The target is a DUF192 domain-containing protein from Gemmatimonadota.

Target sequence: MKLVTVTNRARGAQLGHRVEVADGFWTRLRGLLGRKGLDTGGGLLLTPCRGVHMMGMRFALDVLLLDGGRRVVGMYRDLAPGKRTRLHGEARHALELPAGTIERTGTREGDELTW

Starting binder: DPDIEELANEQVDYLIKENPNITLEEVIEEVEEYLELYVPDFDEEESEEFLEAVRKVFEEKKKQ

Here is the predicted structure of the unmutated complex.
Amino acid sequence: MKLVTVTNRARGAQLGHRVEVADGFWTRLRGLLGRKGLDTGGGLLLTPCRGVHMMGMRFALDVLLLDGGRRVVGMYRDLAPGKRTRLHGEARHALELPAGTIERTGTREGDELTW
Amino acid sequence: DPDIEELANEQVDYLIKENPNITLEEVIEEVEEYLELYVPDFDEEESEEFLEAVRKVFEEKKKQ
């Protein structure tokens, strides 16, 4: 799977440097199922995607929903297994990161990300 | 695709665990919501393929 570095341009902070890209039908549906966690610097970028459901997950995640300009339009800290976001109609990407990443980086709604 | 049946089993198992009396109609509704989140670009053929796999898996599990 392709790897990218995701940076918060607004904060000058790196969100992850080994972020996997899920851009296919089946890779998006698979997500992180079967994994026990994310390594430091890891994550999953789902594109296109309008929300996240933690169905069958083993660990919590920080989740960001991003619009077509790669700006944060939704934030979910420490989203637990079995929980879900709402559907974000303006979202074009979802970014799944280790829990605590939003706090560590100071990421806020409206921030522009790059990858 | 070797992942389609595996994913269908995982989703159906999860849904039955959450609601042991869940009906096929309710399973399809939950899966359709999941697809709306993850595949907003909608590929009707792939979505129908997955929903068909979900139906088959659910029917097999209810026979047991």
């Amino acid at each position: 799977m392709k790897l990218v570095t995701v940076t918060n341009r607004a904060r000058g902070a790196q969100l992850g440097h080994r972020v996997e890209v899920a851009d296919g039908f089946w890779t998006r549906l698979r997500g992180l199922l079967g994994r026990k966690g994310l390594d430091t610097g890891g994550g999953l970028l789902l594109t296109p995607c309008r929300g996240v459901h933690m169905m069958g997950m083993r660990f919590a995640l920080d989740v960001l929903l991003l619009d077509g300009g790669r700006r944060v339009v939704g934030m979910y800290r420490d989203l637990a297994p079995g929980k879900r976001t709402r559907l974000h109609g303006e979202a074009r990407h979802a970014l799944e990161l280790p829990a605590g990443t939003i706090e560590r980086t100071g990421t806020r709604e409206g921030d522009e990300l790059t990858w | 695709d070797p992942d389609i049946e595996e994913l269908a089993n995982e989703q159906v198992d999860y849904l039955i665990k959450e609601n042991p009396n869940i009906t096929l109609e309710e399973v399809i509704e939950e899966v359709e919501e999941y697809l709306e989140l993850y595949v907003p670009d909608f590929d009707e053929e792939e979505s129908e393929e997955f929903l068909e796999a979900v139906r088959k898996v659910f029917e097999e599990k209810k026979k047991q």

All structures and changes in binding described here are computed predictions, and none has been checked by measurement.

## Variant 1: L37T, E46N

Each variant is compared with the template, the best design so far, initially the starting binder. Binder Leu37, in helix 2, makes a backbone hydrogen bond with target Arg50 and packs on Gly51 and Leu87. Binder Glu46, in helix 3, touches target Phe25. With L37T and E46N installed, the binder is predicted to be about equivalent, so the template stays. Thr37 keeps only the Leu87 contact, while Asn46 adds target Trp26. Loss and gain may cancel.

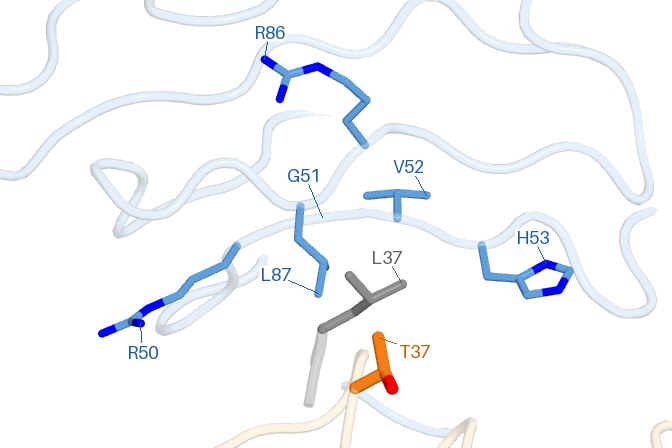
L37T near target Arg50, Gly51 and Leu87, with the old side chain gray, the new one orange and target residues blue. Each close-up shows one of several predicted models, with close polar atoms joined by dashes; a bond that most other predictions lack is treated as absent in the text.

## Variant 2: E10Y, E46H

Binder Glu10, in helix 1, forms a salt bridge with target Arg30, and binder Glu46 rests on target Phe25. Together, E10Y and E46H produce tighter predicted binding, and both enter the template. Tyr10 packs on target Leu33, and His46 on Phe25 and Trp26. Rings plausibly suit these nonpolar surfaces better than carboxylates, though the credit cannot be divided.

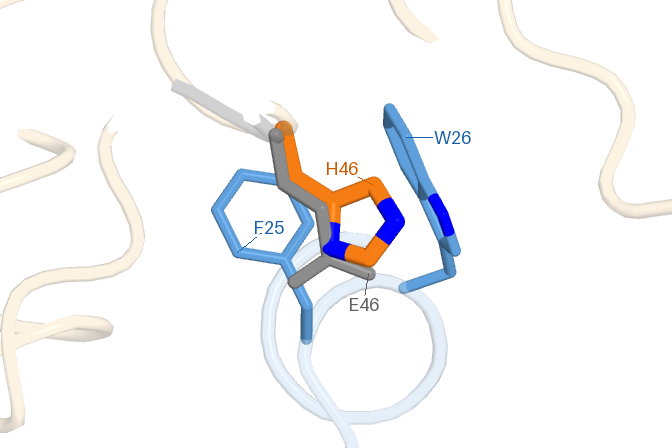
E46H beside target Phe25 and Trp26.

## Variant 3: I4V, Y10L, L35A

Binder Ile4 touches target Trp26, Tyr10 touches target Leu33, and Leu35 covers target Phe25 and Leu29. The binder bearing I4V, Y10L and L35A is expected to engage the target less tightly. Val4 and Leu10 keep their partners, but Ala35 only grazes Leu29. Reduced nonpolar coverage is a possible cause.

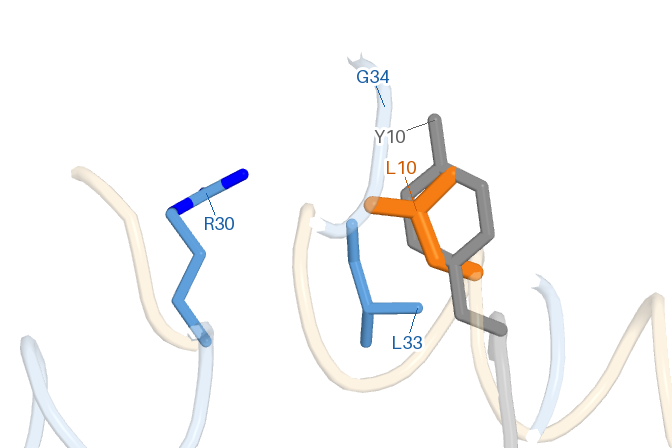
Y10L near target Arg30, Leu33 and Gly34.

## Variant 4: Y34F, H46W

Binder Tyr34 hydrogen-bonds to the backbone of target Leu29 and packs on Leu29, His53 and Met55. Binder His46 lies against target Phe25 and Trp26. For this variant, computed affinity declines. Trp46 retains both partners, whereas Phe34, lacking a hydroxyl, loses the hydrogen bond and Met55. That loss may matter, but neither substitution is tested alone.

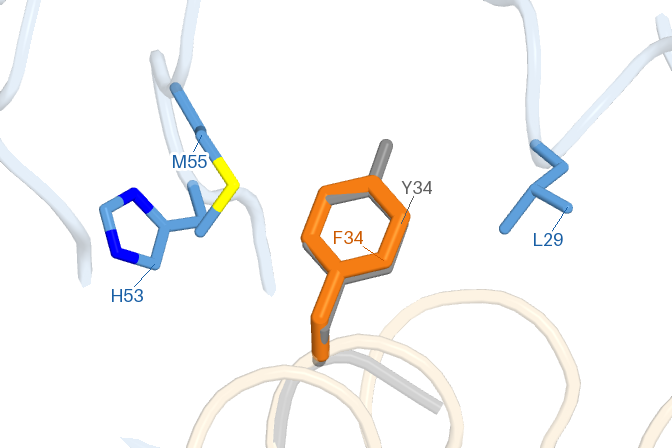
Y34F among target Leu29, His53 and Met55.

## Variant 5: P2L, I4F, H46F

Binder Pro2 has no lasting contact, Ile4 touches target Trp26, and His46 touches target Phe25 and Trp26. These substitutions are predicted to hurt binding badly. The model cannot place the binder reliably, so no contacts explain the result. Crowding around Trp26 is one conjecture.

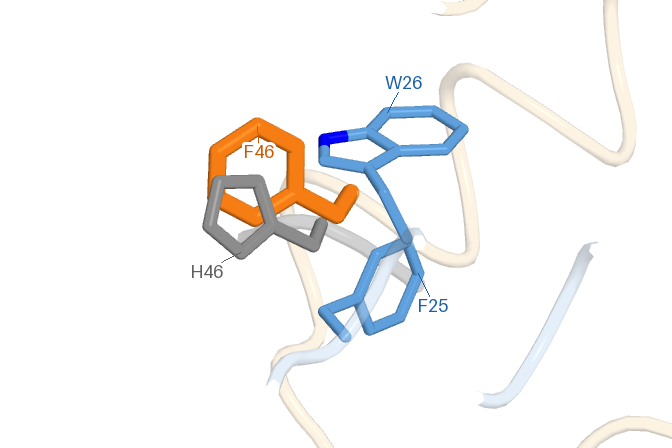
H46F with target Phe25 and Trp26.

## Variant 6: L15M, H46V

Binder Leu15 makes no steady contact, while His46 meets target Phe25 and Trp26. With L15M and H46V applied, modelled binding is reduced. Met15 reaches target Met55 and Val46 keeps both aromatic partners, but binder Glu6 loses its salt bridge to target Arg30. The contacts offer no clear explanation, although every replacement of His46 has accompanied a predicted decline.

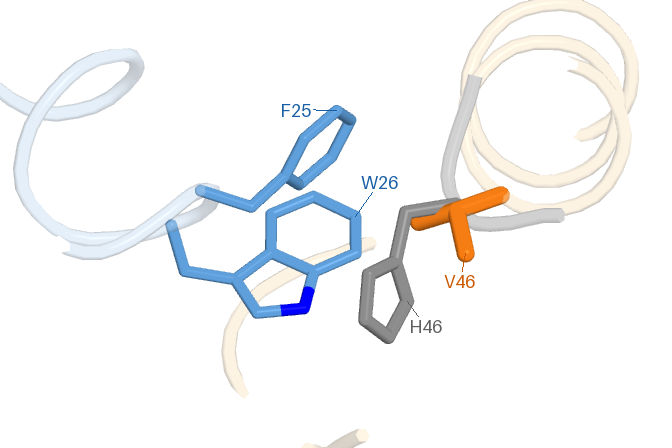
H46V against target Phe25 and Trp26.

## Variant 7: E6I, L7I

In helix 1, binder Glu6 forms a salt bridge with target Arg30, and Leu7 packs on the same arginine. With E6I and L7I installed, the model predicts a superior binder, which becomes the template. Ile6 merely brushes Arg30, but Ile7 touches both it and target Leu29, and binder Leu15 now reaches target Met55. Better packing along the helix may outweigh the lost charge pair.

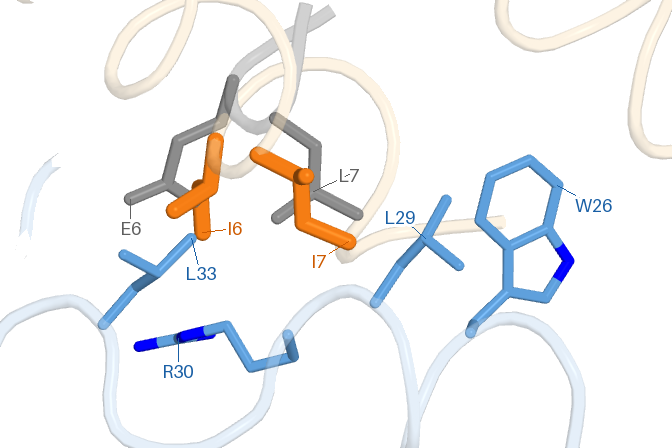
E6I and L7I near target Trp26, Leu29, Arg30 and Leu33.

## Variant 8: L37I, F50L

Binder Leu37 bonds to target Arg50 through the backbone and packs on Gly51, Val52 and Leu87. Binder Phe50 covers target Trp26 and Leu29. Compared with the template, this pair produces much looser predicted binding. Ile37 retains only Leu87, Leu50 only Trp26, and binder Tyr34 loses its hydrogen bond. The variant with Thr37 tolerated similar losses at 37, so removing the Phe50 ring may contribute.

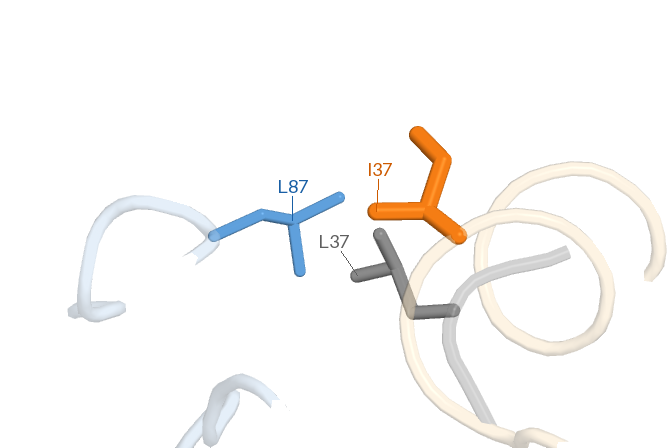
L37I beside target Leu87, with the old binder superimposed on the new pose.

## Variant 9: I7Y, F50Y

Binder Ile7 touches target Leu29 and Arg30, and Phe50 touches target Trp26 and Leu29. The binder bearing both tyrosines is expected to engage less tightly. Tyr7 adds target Trp26 and Tyr50 adds Phe25, yet binder Leu35 leaves Leu29 and Asp3 loses its salt bridge to target Arg30. The extra bulk may displace neighbours, so touching more residues need not mean fitting better.

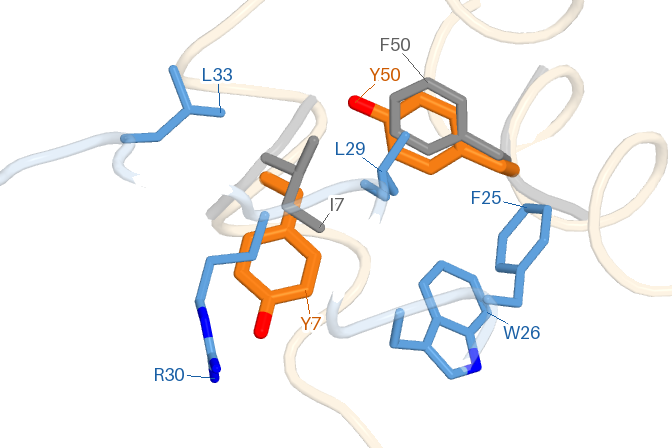
I7Y and F50Y around target Phe25, Trp26, Leu29 and Arg30.

## Variant 10: D1N, Y38R

Binder Asp1 hydrogen-bonds to and packs on target Trp26. Binder Tyr38, ending helix 2, packs on target Leu46, Cys49 and Val52 and hydrogen-bonds with Arg28 and His53. Predicted affinity improves, and both substitutions are carried forward. Asn1 keeps only the packing. Arg38 bonds to the backbone of target Arg28 and forms a salt bridge with Glu96, suggesting that this site rewards a long, polar side chain.

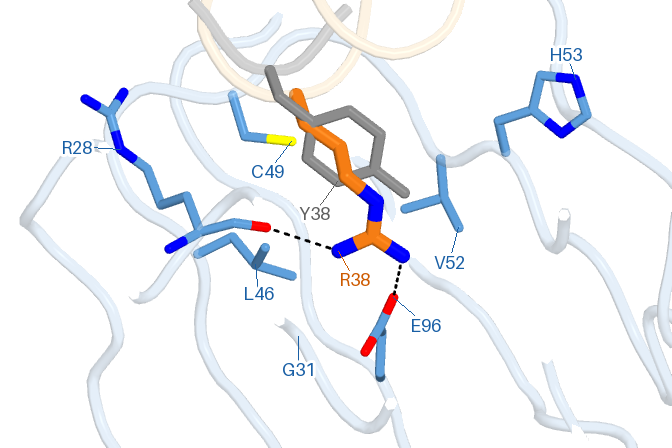
Y38R among target Arg28, Leu46, Val52, His53 and Glu96.

## Variant 11: I4L, P40I

Binder Ile4 touches target Trp26, and Pro40, in the loop after helix 2, lies on target Pro48, Cys49 and Arg50. The change is computed to hurt binding severely. Both new residues keep the same partners, so contacts do not explain it. Proline restricts the backbone and may hold this loop in shape.

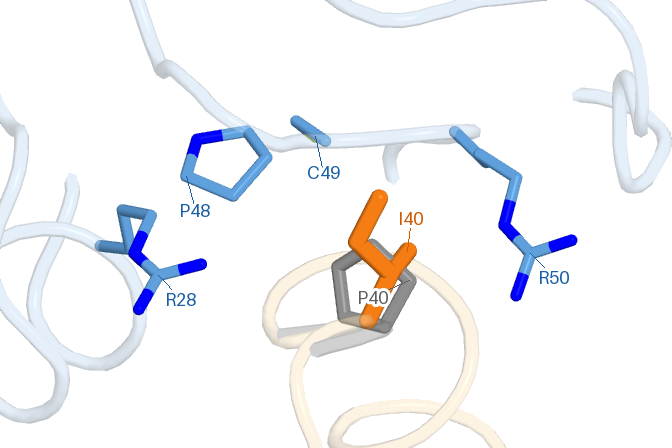
P40I beside target Pro48, Cys49 and Arg50.

## Variant 12: D3T, E30R, D41Q

Binder Asp3, Glu30 and Asp41 form salt bridges with target Arg30, Arg84 and Arg28, respectively. Glu30 also hydrogen-bonds to target His53 and touches Met55. With all three replaced, predicted binding is greatly reduced. Thr3 and Gln41 make no stable contact, and the binder's new Arg30 keeps only Met55. Removing acids and adding a positive charge probably suits this arginine-rich surface poorly.

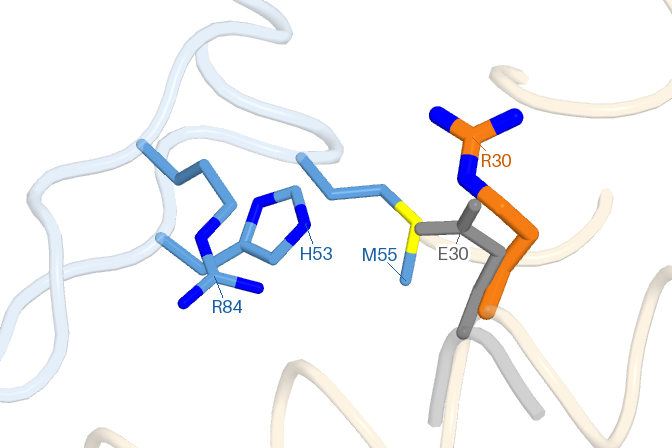
E30R near target His53, Met55 and Arg84.

## Variant 13: I4A, Y14F, E36L

Binder Ile4 touches target Trp26, Tyr14 packs on target Met55, Gly56 and Gly82, and Glu36 grazes target Leu87. With I4A, Y14F and E36L installed, the binder is predicted to be superior and becomes the template. Phe14 adds target Pro81, while Leu36 remains peripheral. Ala4 still touches Trp26, now joined by binder Asp3 and Glu49. Alanine may let these neighbours approach, and phenylalanine may better suit its nonpolar patch.

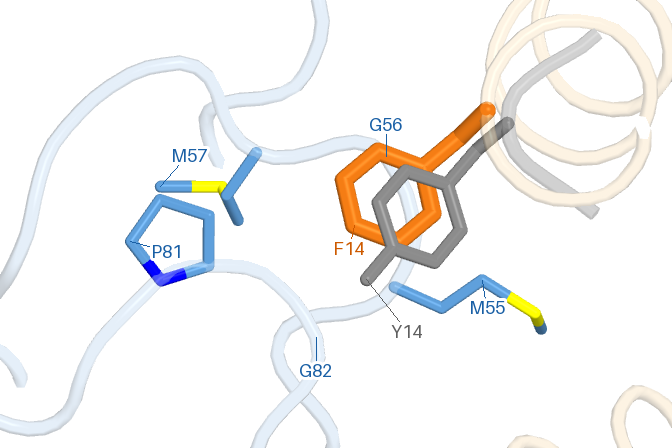
Y14F among target Met55, Gly56, Pro81 and Gly82.

## Variant 14: R38L, V39A

Binder Arg38 bonds to the backbone of target Arg28 and pairs with Glu96, while Val39 touches target Phe25. Together, R38L and V39A produce looser modelled binding. Ala39 keeps Phe25. Leu38 packs on target Val52 and bonds to Arg28 through its own backbone, but its side chain can make no polar interactions, a likely cost here.

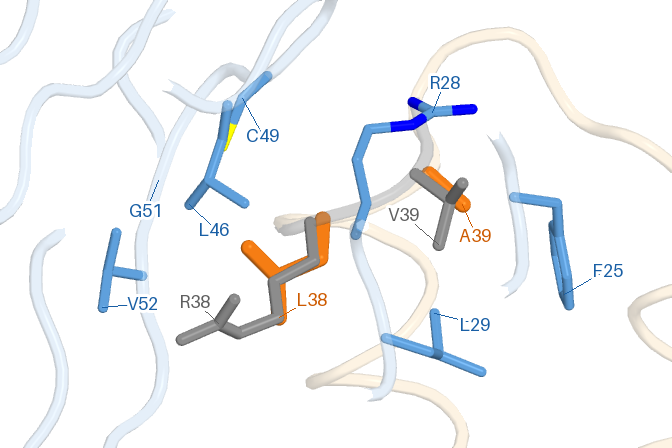
R38L and V39A near target Phe25, Arg28 and Val52.

## Variant 15: Q11L, V39A

Binder Gln11 packs on target Met55, and Val39 on target Phe25. The binder bearing Q11L and V39A is predicted to engage about as tightly as the template, which stays. Leu11 adds target Leu33, and Ala39 keeps Phe25. Alanine seems tolerable here, which points toward R38L as the previous variant's liability.

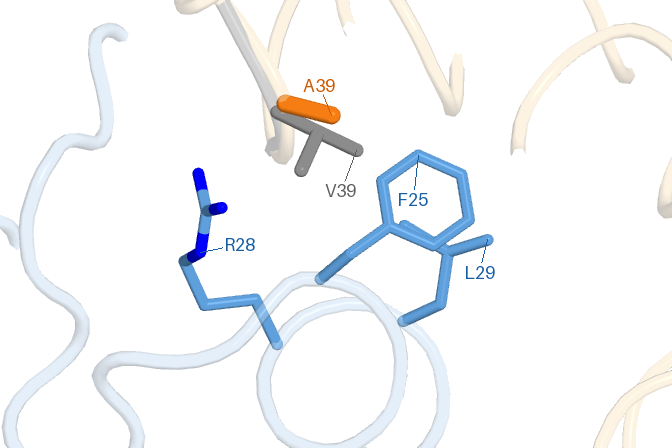
V39A near target Phe25, Arg28 and Leu29.

## Variant 16: I7K, L35Y

Binder Ile7 and Leu35 both pack on target Leu29, with Ile7 also touching target Arg30 and Leu35 touching Phe25. Computed affinity falls sharply, and no reliable bound arrangement emerges. Lysine could be repelled by Arg30, or tyrosine could crowd Leu29, but there are no contacts to decide between them.

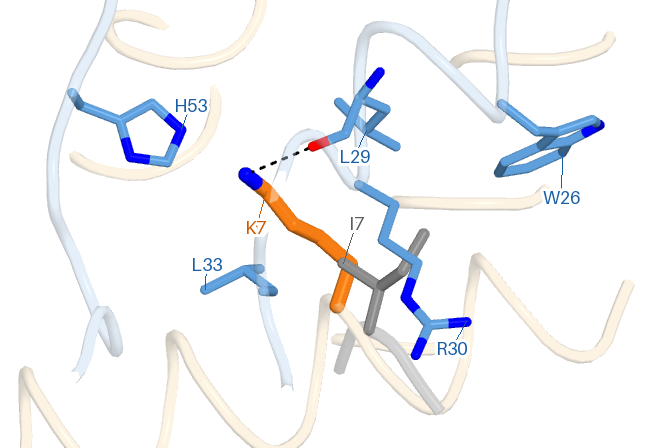
I7K near target Trp26, Leu29, Arg30 and Leu33.

## Variant 17: Y10D, F14Y

Binder Tyr10 covers target Leu33 and Gly34, and Phe14 covers target Met55, Gly56, Pro81 and Gly82. This change is expected to hurt binding. Asp10 scarcely reaches its partners, and Tyr14 loses Pro81. Both substitutions add polarity at largely nonpolar sites, which probably weakens packing.

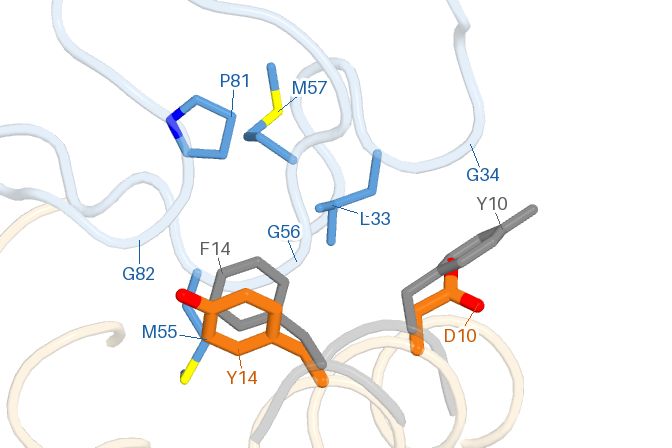
Y10D and F14Y near target Leu33, Gly34, Met55 and Pro81.

## Variant 18: D3P, Q11L, L35I

Binder Asp3 touches target Trp26, Gln11 touches target Met55, and Leu35 touches target Phe25 and Leu29. With these substitutions applied, predicted binding is roughly maintained, and the template stays. Pro3 keeps Trp26, Leu11 again adds target Leu33, and Ile35 only skims Leu29. Gains and losses may balance, and an acid at position 3 appears dispensable.

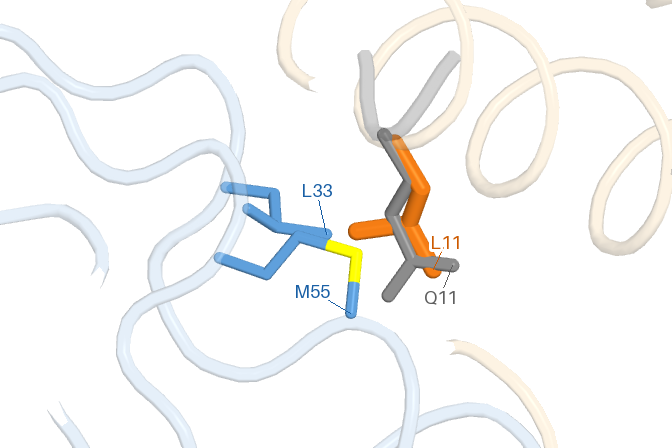
Q11L beside target Leu33 and Met55.

## Variant 19: Y10H, R38Q

Binder Tyr10 packs on target Leu33 and Gly34, while Arg38 engages target Arg28 and Glu96. With Y10H and R38Q installed, the binder is predicted to be about equivalent, leaving the template unchanged. His10 keeps Leu33. Gln38 loses the salt bridge but hydrogen-bonds to the backbones of target Arg28 and His53 and packs on Val52. Hydrogen bonding can apparently stand in for charge here.

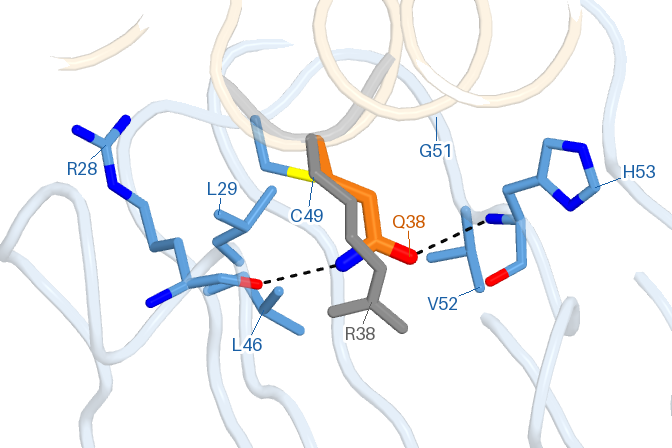
R38Q among target Arg28, Val52 and His53.

## What the target wants

The best design is variant 13, which carries D1N, I4A, E6I, L7I, E10Y, Y14F, E36L, Y38R and E46H. It is predicted to bind far better than the starting binder, with a confidently modelled interface.

Final binder: NPDAEIIANYQVDFLIKENPNITLEEVIEEVEEYLLLRVPDFDEEHSEEFLEAVRKVFEEKKKQ

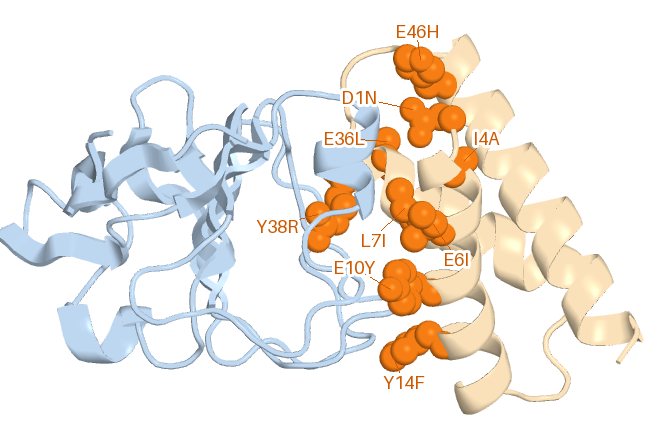
The final complex, with the target pale blue, the binder pale orange and side chains that differ from the start as orange spheres.

The predictions favor closely fitted packing around target Phe25, Trp26 and Leu29: a small residue at binder position 4, isoleucine at 7, leucine or isoleucine at 35, histidine at 46 and phenylalanine at 50. They also favor a ring at binder position 10 against target Leu33, and phenylalanine at 14 against target Met55 and Pro81.

Among polar interactions, they favor binder Tyr34 bonding to the backbone of target Leu29, and arginine or glutamine at 38 bonding to that of target Arg28. Binder Glu30 and Asp41 complement target Arg84 and Arg28, while binder Leu37 and Pro40 sit against the target loop around Arg50.

The predictions disfavor extra bulk around target Trp26 and Leu29, positive charge facing the target's arginines, a purely nonpolar side chain at binder position 38, and replacement of binder Pro40. Because every variant combines substitutions, each single-position preference remains an inference.